# Shaping an antibody against a rubrerythrin-domain protein

A glutamate projects from a helix of the target, a rubrerythrin diiron-binding domain-containing protein, at a spot where the heavy and light chains of an antibody Fv both reach it.

Target sequence: MVIIKKLSKMIGEELNDAEKYIECALKYKDEHPALAKLFAALSSEEMEHHNRLHAAVVQIINEYRQTQGEPPEAMQAVYDYVHEQQIEKATEIKLMQATFREP

Starting Fv: VH: EVQLVQSGAEVKKPGESLKISCKGSGYISKKDTTGWVRQMPGKGLEWMGDIWPEFSAATYSEKFKVQVTISADKSISTAYLQWSSLKASDTAMYYCARTADIGGPYQGRAYFYWGQGTLVTVSS VL: DIVMTQTPLSLSVTPGQPASISCRSSQSLVNFYGLTLLHWYLQKPGQSPQLLIYKASKRASGVPDRFSGSGSGTDFTLKISRVEAEDVGVYYCSQAVTLHITFGQGTKVEIK

Here is the predicted structure of the unmutated complex.
Amino acid sequence: MVIIKKLSKMIGEELNDAEKYIECALKYKDEHPALAKLFAALSSEEMEHHNRLHAAVVQIINEYRQTQGEPPEAMQAVYDYVHEQQIEKATEIKLMQATFREP
Amino acid sequence: EVQLVQSGAEVKKPGESLKISCKGSGYISKKDTTGWVRQMPGKGLEWMGDIWPEFSAATYSEKFKVQVTISADKSISTAYLQWSSLKASDTAMYYCARTADIGGPYQGRAYFYWGQGTLVTVSS
Amino acid sequence: DIVMTQTPLSLSVTPGQPASISCRSSQSLVNFYGLTLLHWYLQKPGQSPQLLIYKASKRASGVPDRFSGSGSGTDFTLKISRVEAEDVGVYYCSQAVTLHITFGQGTKVEIK
């Protein structure tokens, strides 16, 4: 499914941006607190973009399975691998965001 | 191979300060955290907090937040747990533990490596 | 903080027999993205804790396959299919779904 590959790439880009921002927020929290807060906010915004795209992918795959059955085995394996890495990275980004919010 | 070596046992009096250490002997991922876990005599495990050395970012259990300071020196792969004023109720075994990033999926902050423990005895 | 409740708190097992330990959490341990962040540790007598199972069902390196983890949401089980003498110790469940990690009270496993 071409649309799933495209959405998965966009999800990866959102996660990379969100991670970059929160790493900057953590790094500069003491030296540049106002800028760090901006970076944390930008990271949160990118994670919202990610969450919406993630939900869209889940919806499309569920509808495909109900109407057309399981994808070819090789395509399913690649998707599952990429998806697992992306949800783990998203979880790690949310942990970094929570760490930043600690006093 | 990752090994965590903690500083030796301590016998202290109430009111004294103390800083114990946890040194890694293997590669440390930039995203690994080091946690501190207390075990009072005959009791279970209590998470005290952890530190993300890359960012010098420490997180504390609410119970321990004002009682201890967690710090790290990433240049020597060492984490520290520090008291400014010990109490008799601080008598316990203290473990350091480390997450792993072994080139695979996020491990959920599971502690793959543990130090041998540092026994701290605080008595008059 | 998420409260982790283990049952039983103590278990006496005949060698070669199965054992089962329950862990219940006060909140779901499945995060928004679908990861289950529940881990099991063993502390053998006189030793540091060691990781047995992470993310509910994955065995850590070197852990025998007689150990298995299962469960979802708020209810989790650690099973030992055939208890051996080296399995004696205190078993702890732990959650890391939130920033503040918490442990269960521990389950002491002894040989009868």

That glutamate is target Glu88. Numbering runs sequentially along each chain, and antibody residues are marked heavy or light. All structures and binding outcomes here are predictions from a modelled interface, not measurements. Each design edits the template, the best sequence so far, beginning with the starting Fv.

## 1. Light L35N

Light L35N is expected to reduce affinity sharply. In CDR-L1, the leucine rests against target Ile87, Glu88 and Thr91. With asparagine, the antibody has no reliable placement, probably because a polar amide is a poor substitute for hydrophobic packing.

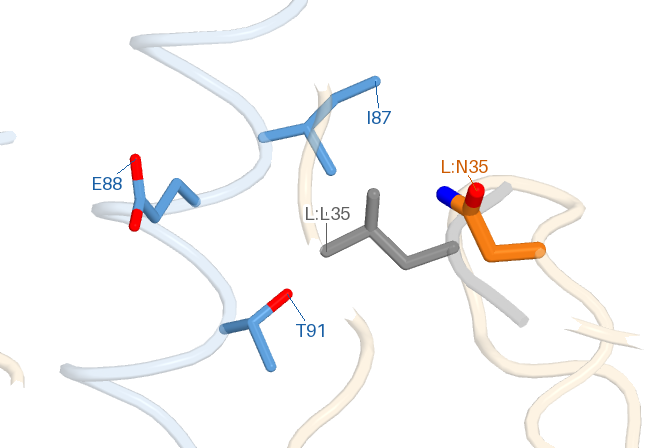
Light L35N, with the old side chain gray, the new one orange, and target Ile87, Glu88 and Thr91 blue. Only one of the repeated predictions is pictured each time, with dashes for its possible hydrogen bonds; only those that persist from model to model count as bonds in the text.

## 2. Light N31V

With light N31V, the modelled interface deteriorates. The CDR-L1 asparagine hydrogen-bonds to target Thr91, which valine only grazes. Light Tyr33 also loses target His50, Ala90 and Lys94, while light Phe32 picks up the latter two, so the bond may help position the loop.

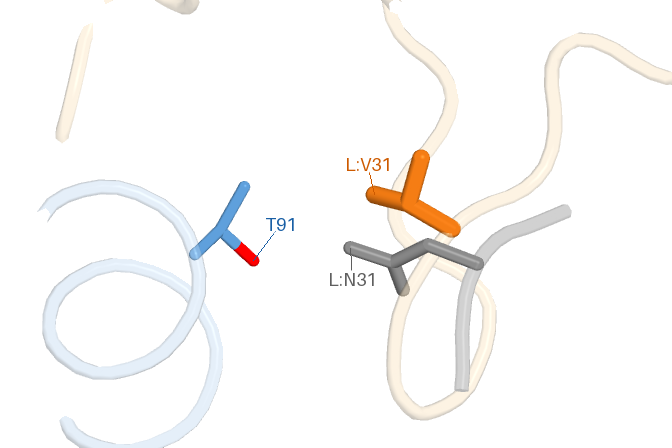
Light N31V beside target Thr91.

## 3. Light Y33D/L99M

Predicted affinity falls steeply with light Y33D/L99M. In the template, light Tyr33 lies among target Met47, His50, Ile87, Ala90, Thr91 and Lys94, while light Leu99 in CDR-L3 meets target Ala98 and Glu102. The edited design yields no dependable pose. Replacing a well-packed ring with a small acid looks costly, but the edits are not separated.

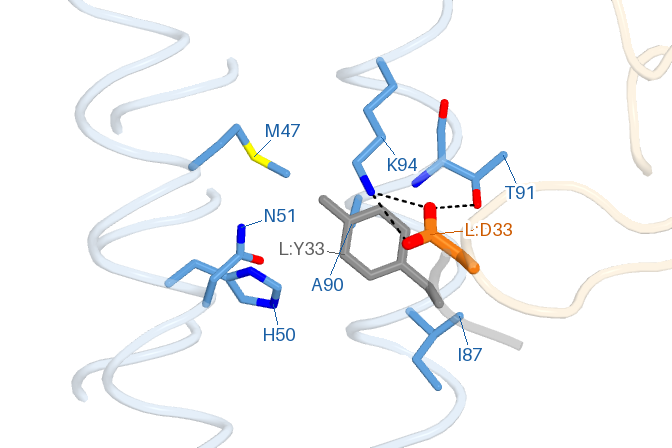
Light Y33D among target residues including His50, Ile87 and Lys94.

## 4. Light K55H/L99F

Light K55H/L99F is expected to reduce affinity greatly. The edits replace the CDR-L2 lysine that salt-bridges target Glu88 and the leucine beside target Ala98. Lost charge or added bulk could be responsible; the resulting pose is too uncertain to say.

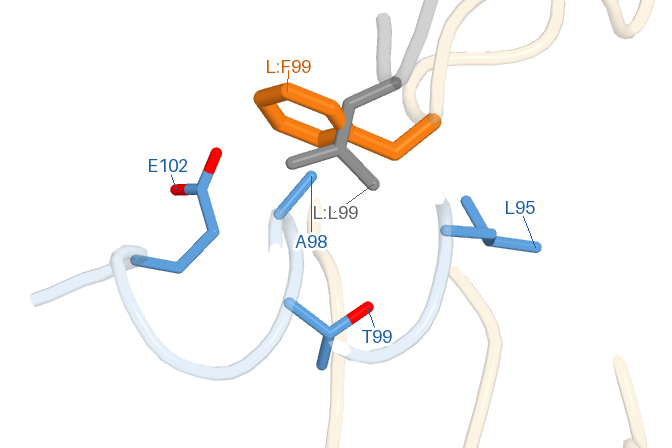
Light L99F with target Leu95, Ala98, Thr99 and Glu102.

## 5. Heavy A57E/T59R

Heavy A57E/T59R leaves predicted affinity about level. In CDR-H2, heavy Glu57 salt-bridges target Lys29 and contacts target Leu26 and Thr99, where alanine hardly reached. Heavy Arg59 trades threonine's contact with target Glu102 for a hydrogen bond to Thr99. The cost of ordering and desolvating long side chains may cancel these gains, and the template stays.

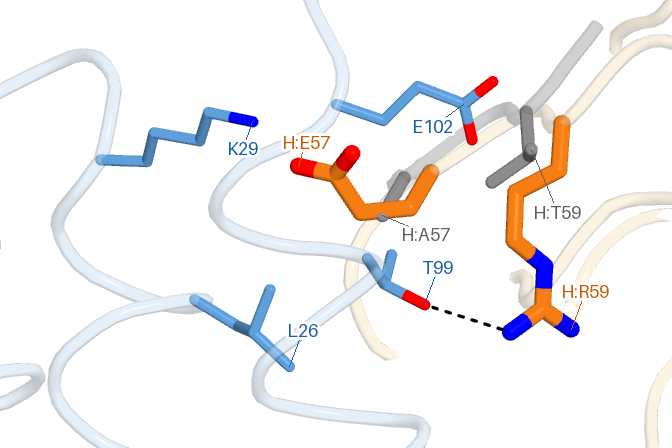
Heavy A57E/T59R with target Leu26, Lys29, Thr99 and Glu102.

## 6. Light H100R

Light H100R is expected to enhance affinity. The CDR-L3 histidine only brushes target Glu102, whereas arginine forms a salt bridge with it. Longer reach and a dependable positive charge likely explain the gain. This design becomes the template.

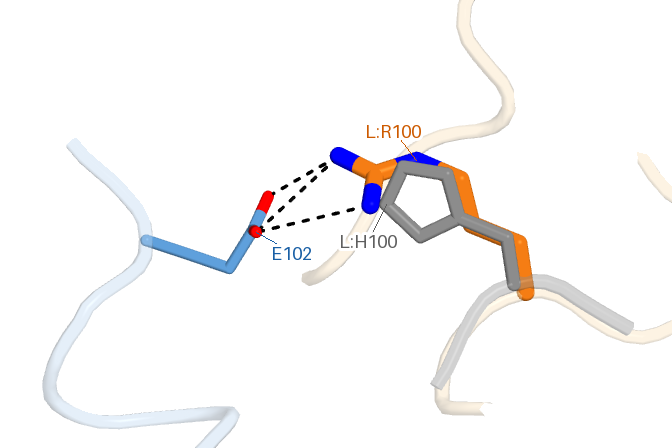
Light H100R beside target Glu102.

## 7. Light L99Y

The modelled interface deteriorates badly with light L99Y. Leucine in this template touches target Leu95, Ala98 and Glu102. Tyrosine loses Leu95, although heavy Thr59 gains target Thr99. A ring may fit less well than a branched aliphatic group, but these modest changes do not fully explain so large a drop.

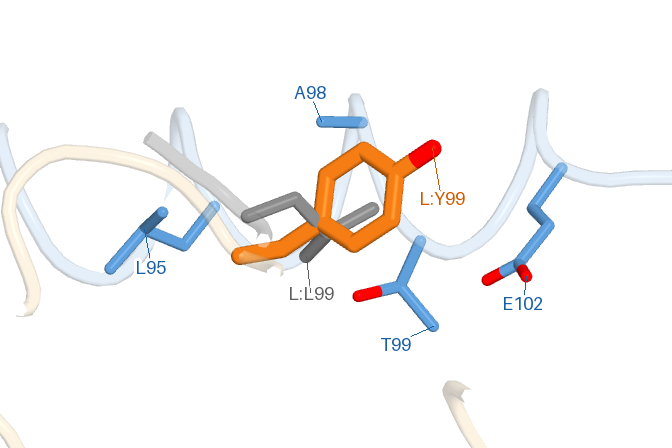
Light L99Y with target Leu95, Ala98, Thr99 and Glu102.

## 8. Light Y33K

A large loss of affinity is predicted for light Y33K. The tyrosine nestles between target helices and, in this template, hydrogen-bonds to target Asn51. Lysine gives no trustworthy pose. Like aspartate earlier, it lacks the broad flat surface this spot appears to need.

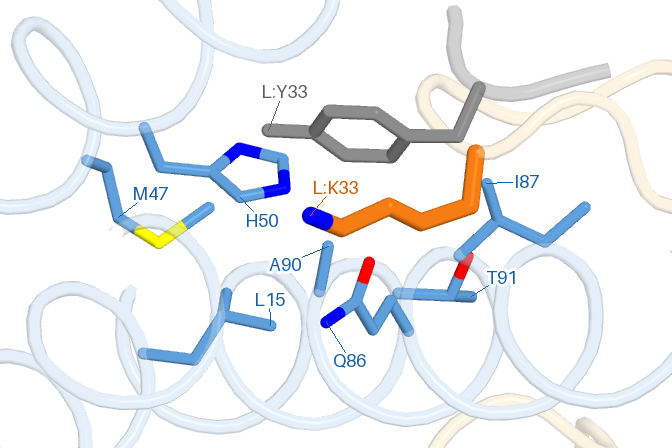
Light Y33K laid onto the template's pose, near target Met47, His50, Ile87 and Thr91.

## 9. Heavy P105R

With heavy P105R, the modelled interface improves. The CDR-H3 proline scarcely meets target Glu88. Arginine salt-bridges target Glu84 and Glu88 and lies against Gln85. These glutamates sit a helical turn apart, a spacing that plausibly suits arginine's broad charged tip. The edit joins light H100R in the template.

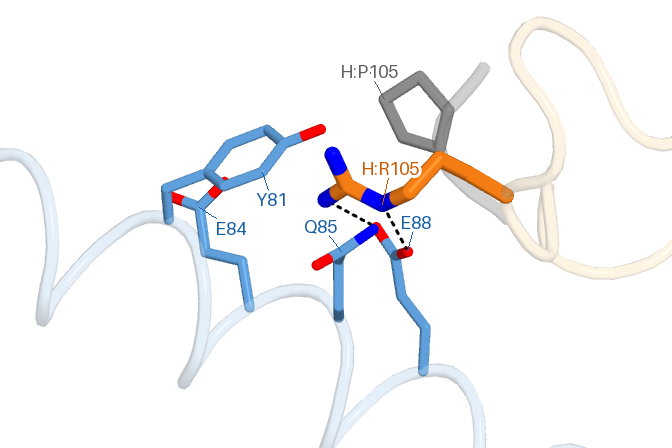
Heavy P105R with target Tyr81, Glu84, Gln85 and Glu88.

## 10. Heavy Y106K

Heavy Y106K is expected to reduce affinity severely. The CDR-H3 tyrosine covers target Glu88, Thr91 and Glu92, while lysine finds no lasting partner. The pose shifts, and heavy Arg105 loses its salt bridges. Even among acids, charge apparently cannot replace a ring that seats the loop.

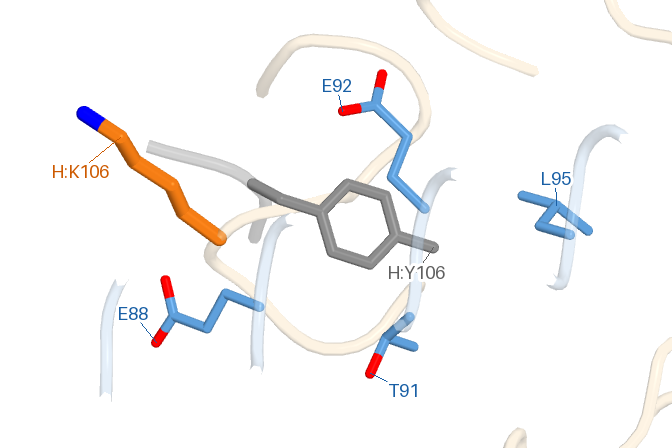
Heavy Y106K with target Glu88, Thr91, Glu92 and Leu95.

## 11. Heavy K31R

Predicted affinity holds steady with heavy K31R. In CDR-H1, either residue salt-bridges target Glu19, Glu23 and Glu92. Arginine adds some packing, but the shared charge seems to be what counts. The template keeps lysine.

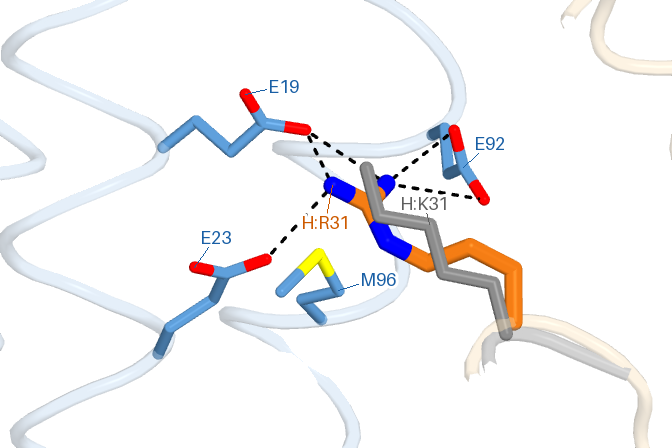
Heavy K31R with target Glu19, Glu23, Glu92 and Met96.

## 12. Light Y33W

Light Y33W makes the modelled interface deteriorate drastically. Tyrosine sits by target His50 and Ile87, bonded to Asn51. With tryptophan, the antibody docks differently, placing the ring against target Ile61, Pro71, Met75, Gln76 and Tyr79, with a hydrogen bond to Asp80. The larger ring probably does not fit the original niche.

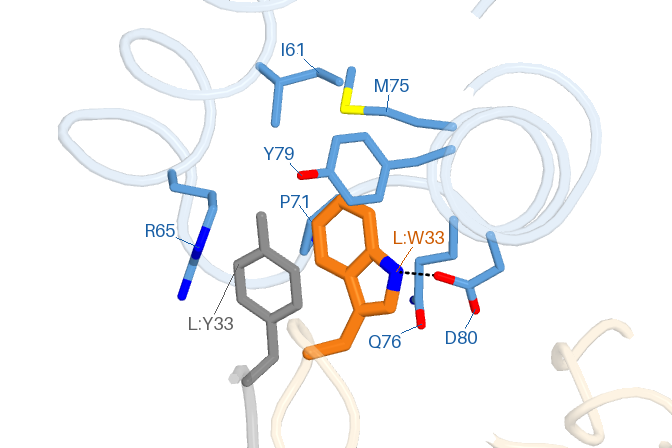
Light Y33W, with the old binder laid onto the new pose, near target Ile61, Met75, Tyr79 and Asp80.

## 13. Heavy D101K/light F32E

Together, heavy D101K/light F32E are expected to enhance affinity. In CDR-H3, an aspartate with no stable partner becomes a lysine that salt-bridges target Glu92. Light residue 32 stays peripheral, skimming target Lys94 instead of Asn51.

Elsewhere, heavy Trp52 gains target Leu95, heavy Lys31 gives up target Glu92, and light Tyr33 loses its hydrogen bond. Reversing a negative charge near an acidic surface is a plausible benefit, though neither edit is tested alone. Both enter the template.

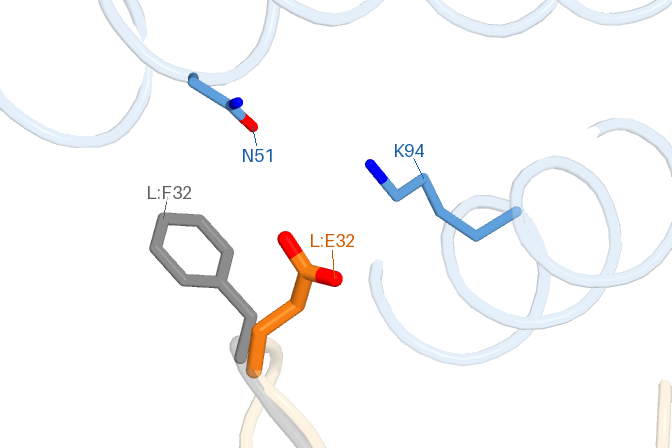
Light F32E with target Asn51 and Lys94.

## 14. Light K55V

Little change in affinity is predicted for light K55V. Valine drops the salt bridge to target Glu88 and makes no lasting contact, perhaps tolerably because heavy Arg105 also pairs with that acid. Together with design 7, this points toward light L99F as the trouble in design 4, although the templates differ. Lysine stays.

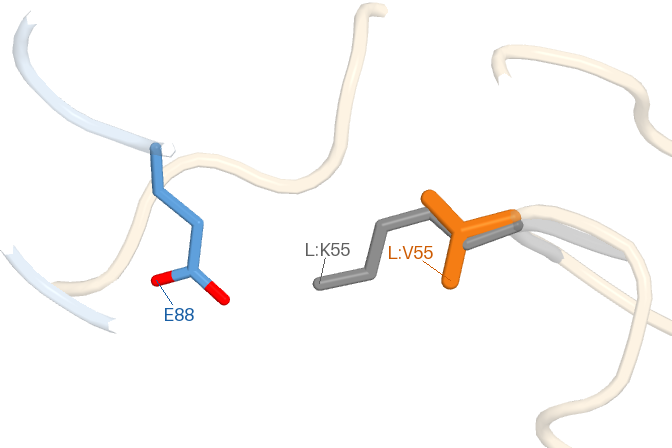
Light K55V beside target Glu88.

## 15. Heavy R105P

The modelled interface deteriorates when heavy R105P restores proline. Arginine's salt bridges to target Glu84 and Glu88 vanish, leaving only glancing contacts. Light Lys58 pairs with target Glu84 instead, apparently without making up the loss. This agrees with design 9, and arginine remains.

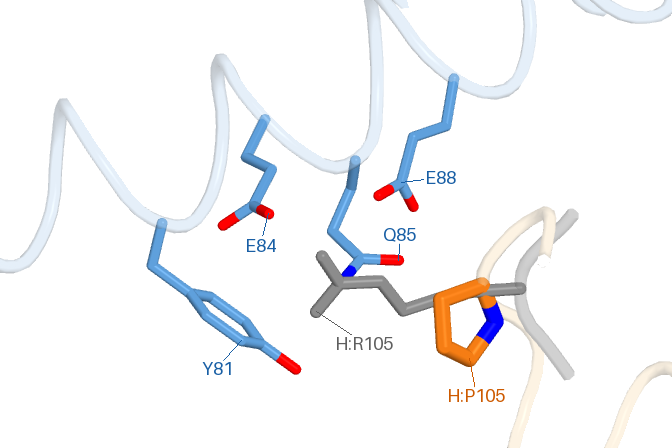
Heavy R105P with target Tyr81, Glu84, Gln85 and Glu88.

## 16. Heavy W52Y

Heavy W52Y is predicted to be roughly neutral. The smaller CDR-H2 ring keeps target Met96 and Thr99 but loses Leu95, while heavy Lys31 gains contact with target Met96. Either aromatic seems adequate here, and the template retains tryptophan.

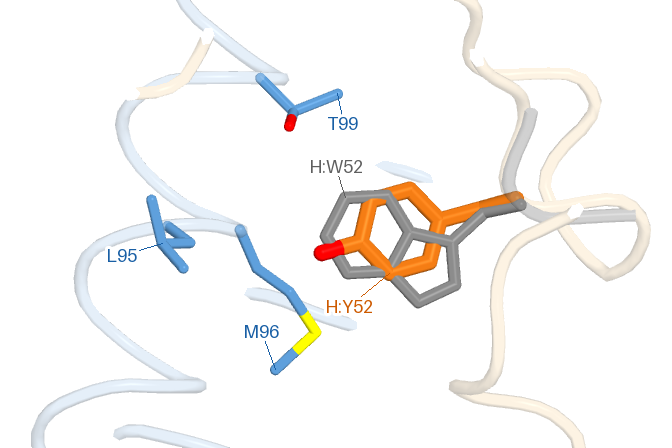
Heavy W52Y with target Leu95, Met96 and Thr99.

## What the target wants

Design 13 is the best overall. It carries heavy D101K/P105R and light F32E/H100R, and its confidently modelled interface ranks far above the starting one.

Final Fv: VH: EVQLVQSGAEVKKPGESLKISCKGSGYISKKDTTGWVRQMPGKGLEWMGDIWPEFSAATYSEKFKVQVTISADKSISTAYLQWSSLKASDTAMYYCARTAKIGGRYQGRAYFYWGQGTLVTVSS VL: DIVMTQTPLSLSVTPGQPASISCRSSQSLVNEYGLTLLHWYLQKPGQSPQLLIYKASKRASGVPDRFSGSGSGTDFTLKISRVEAEDVGVYYCSQAVTLRITFGQGTKVEIK

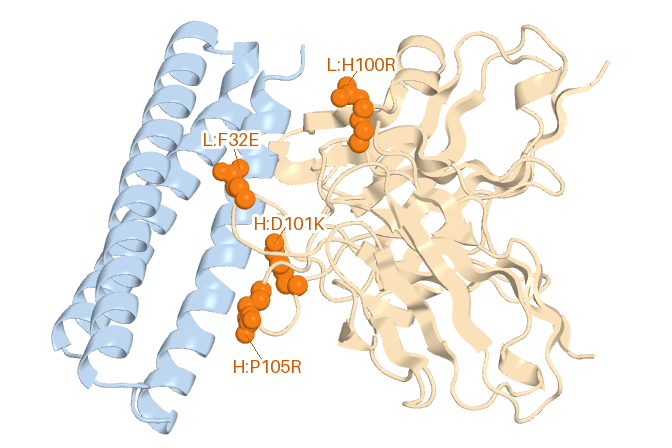
The final complex, with the target pale blue, the binder pale orange, and side chains that differ from the start as orange spheres.

The predictions favor long, positive side chains facing the target's glutamates: heavy Arg105 at Glu84 and Glu88, and light Arg100 at Glu102. Heavy Lys101 at target Glu92 fits this pattern, though its evidence comes from a paired edit. Heavy position 31 accepts lysine or arginine opposite target Glu19 and Glu23.

They also favor preserving the packing around target Ile87, Thr91 and Ala98: tyrosines at light 33 and heavy 106, leucines at light 35 and 99, and a hydrogen-bonding asparagine at light 31. Heavy 52 takes tryptophan or tyrosine, and light 55 can do without its charge in the final template.

The edits to avoid, by these predictions, put charge in place of the packed tyrosines, a polar group at light 35, or bulkier rings at light 33 and 99. Positive charge helps most clearly where the old side chain falls just short of a glutamate.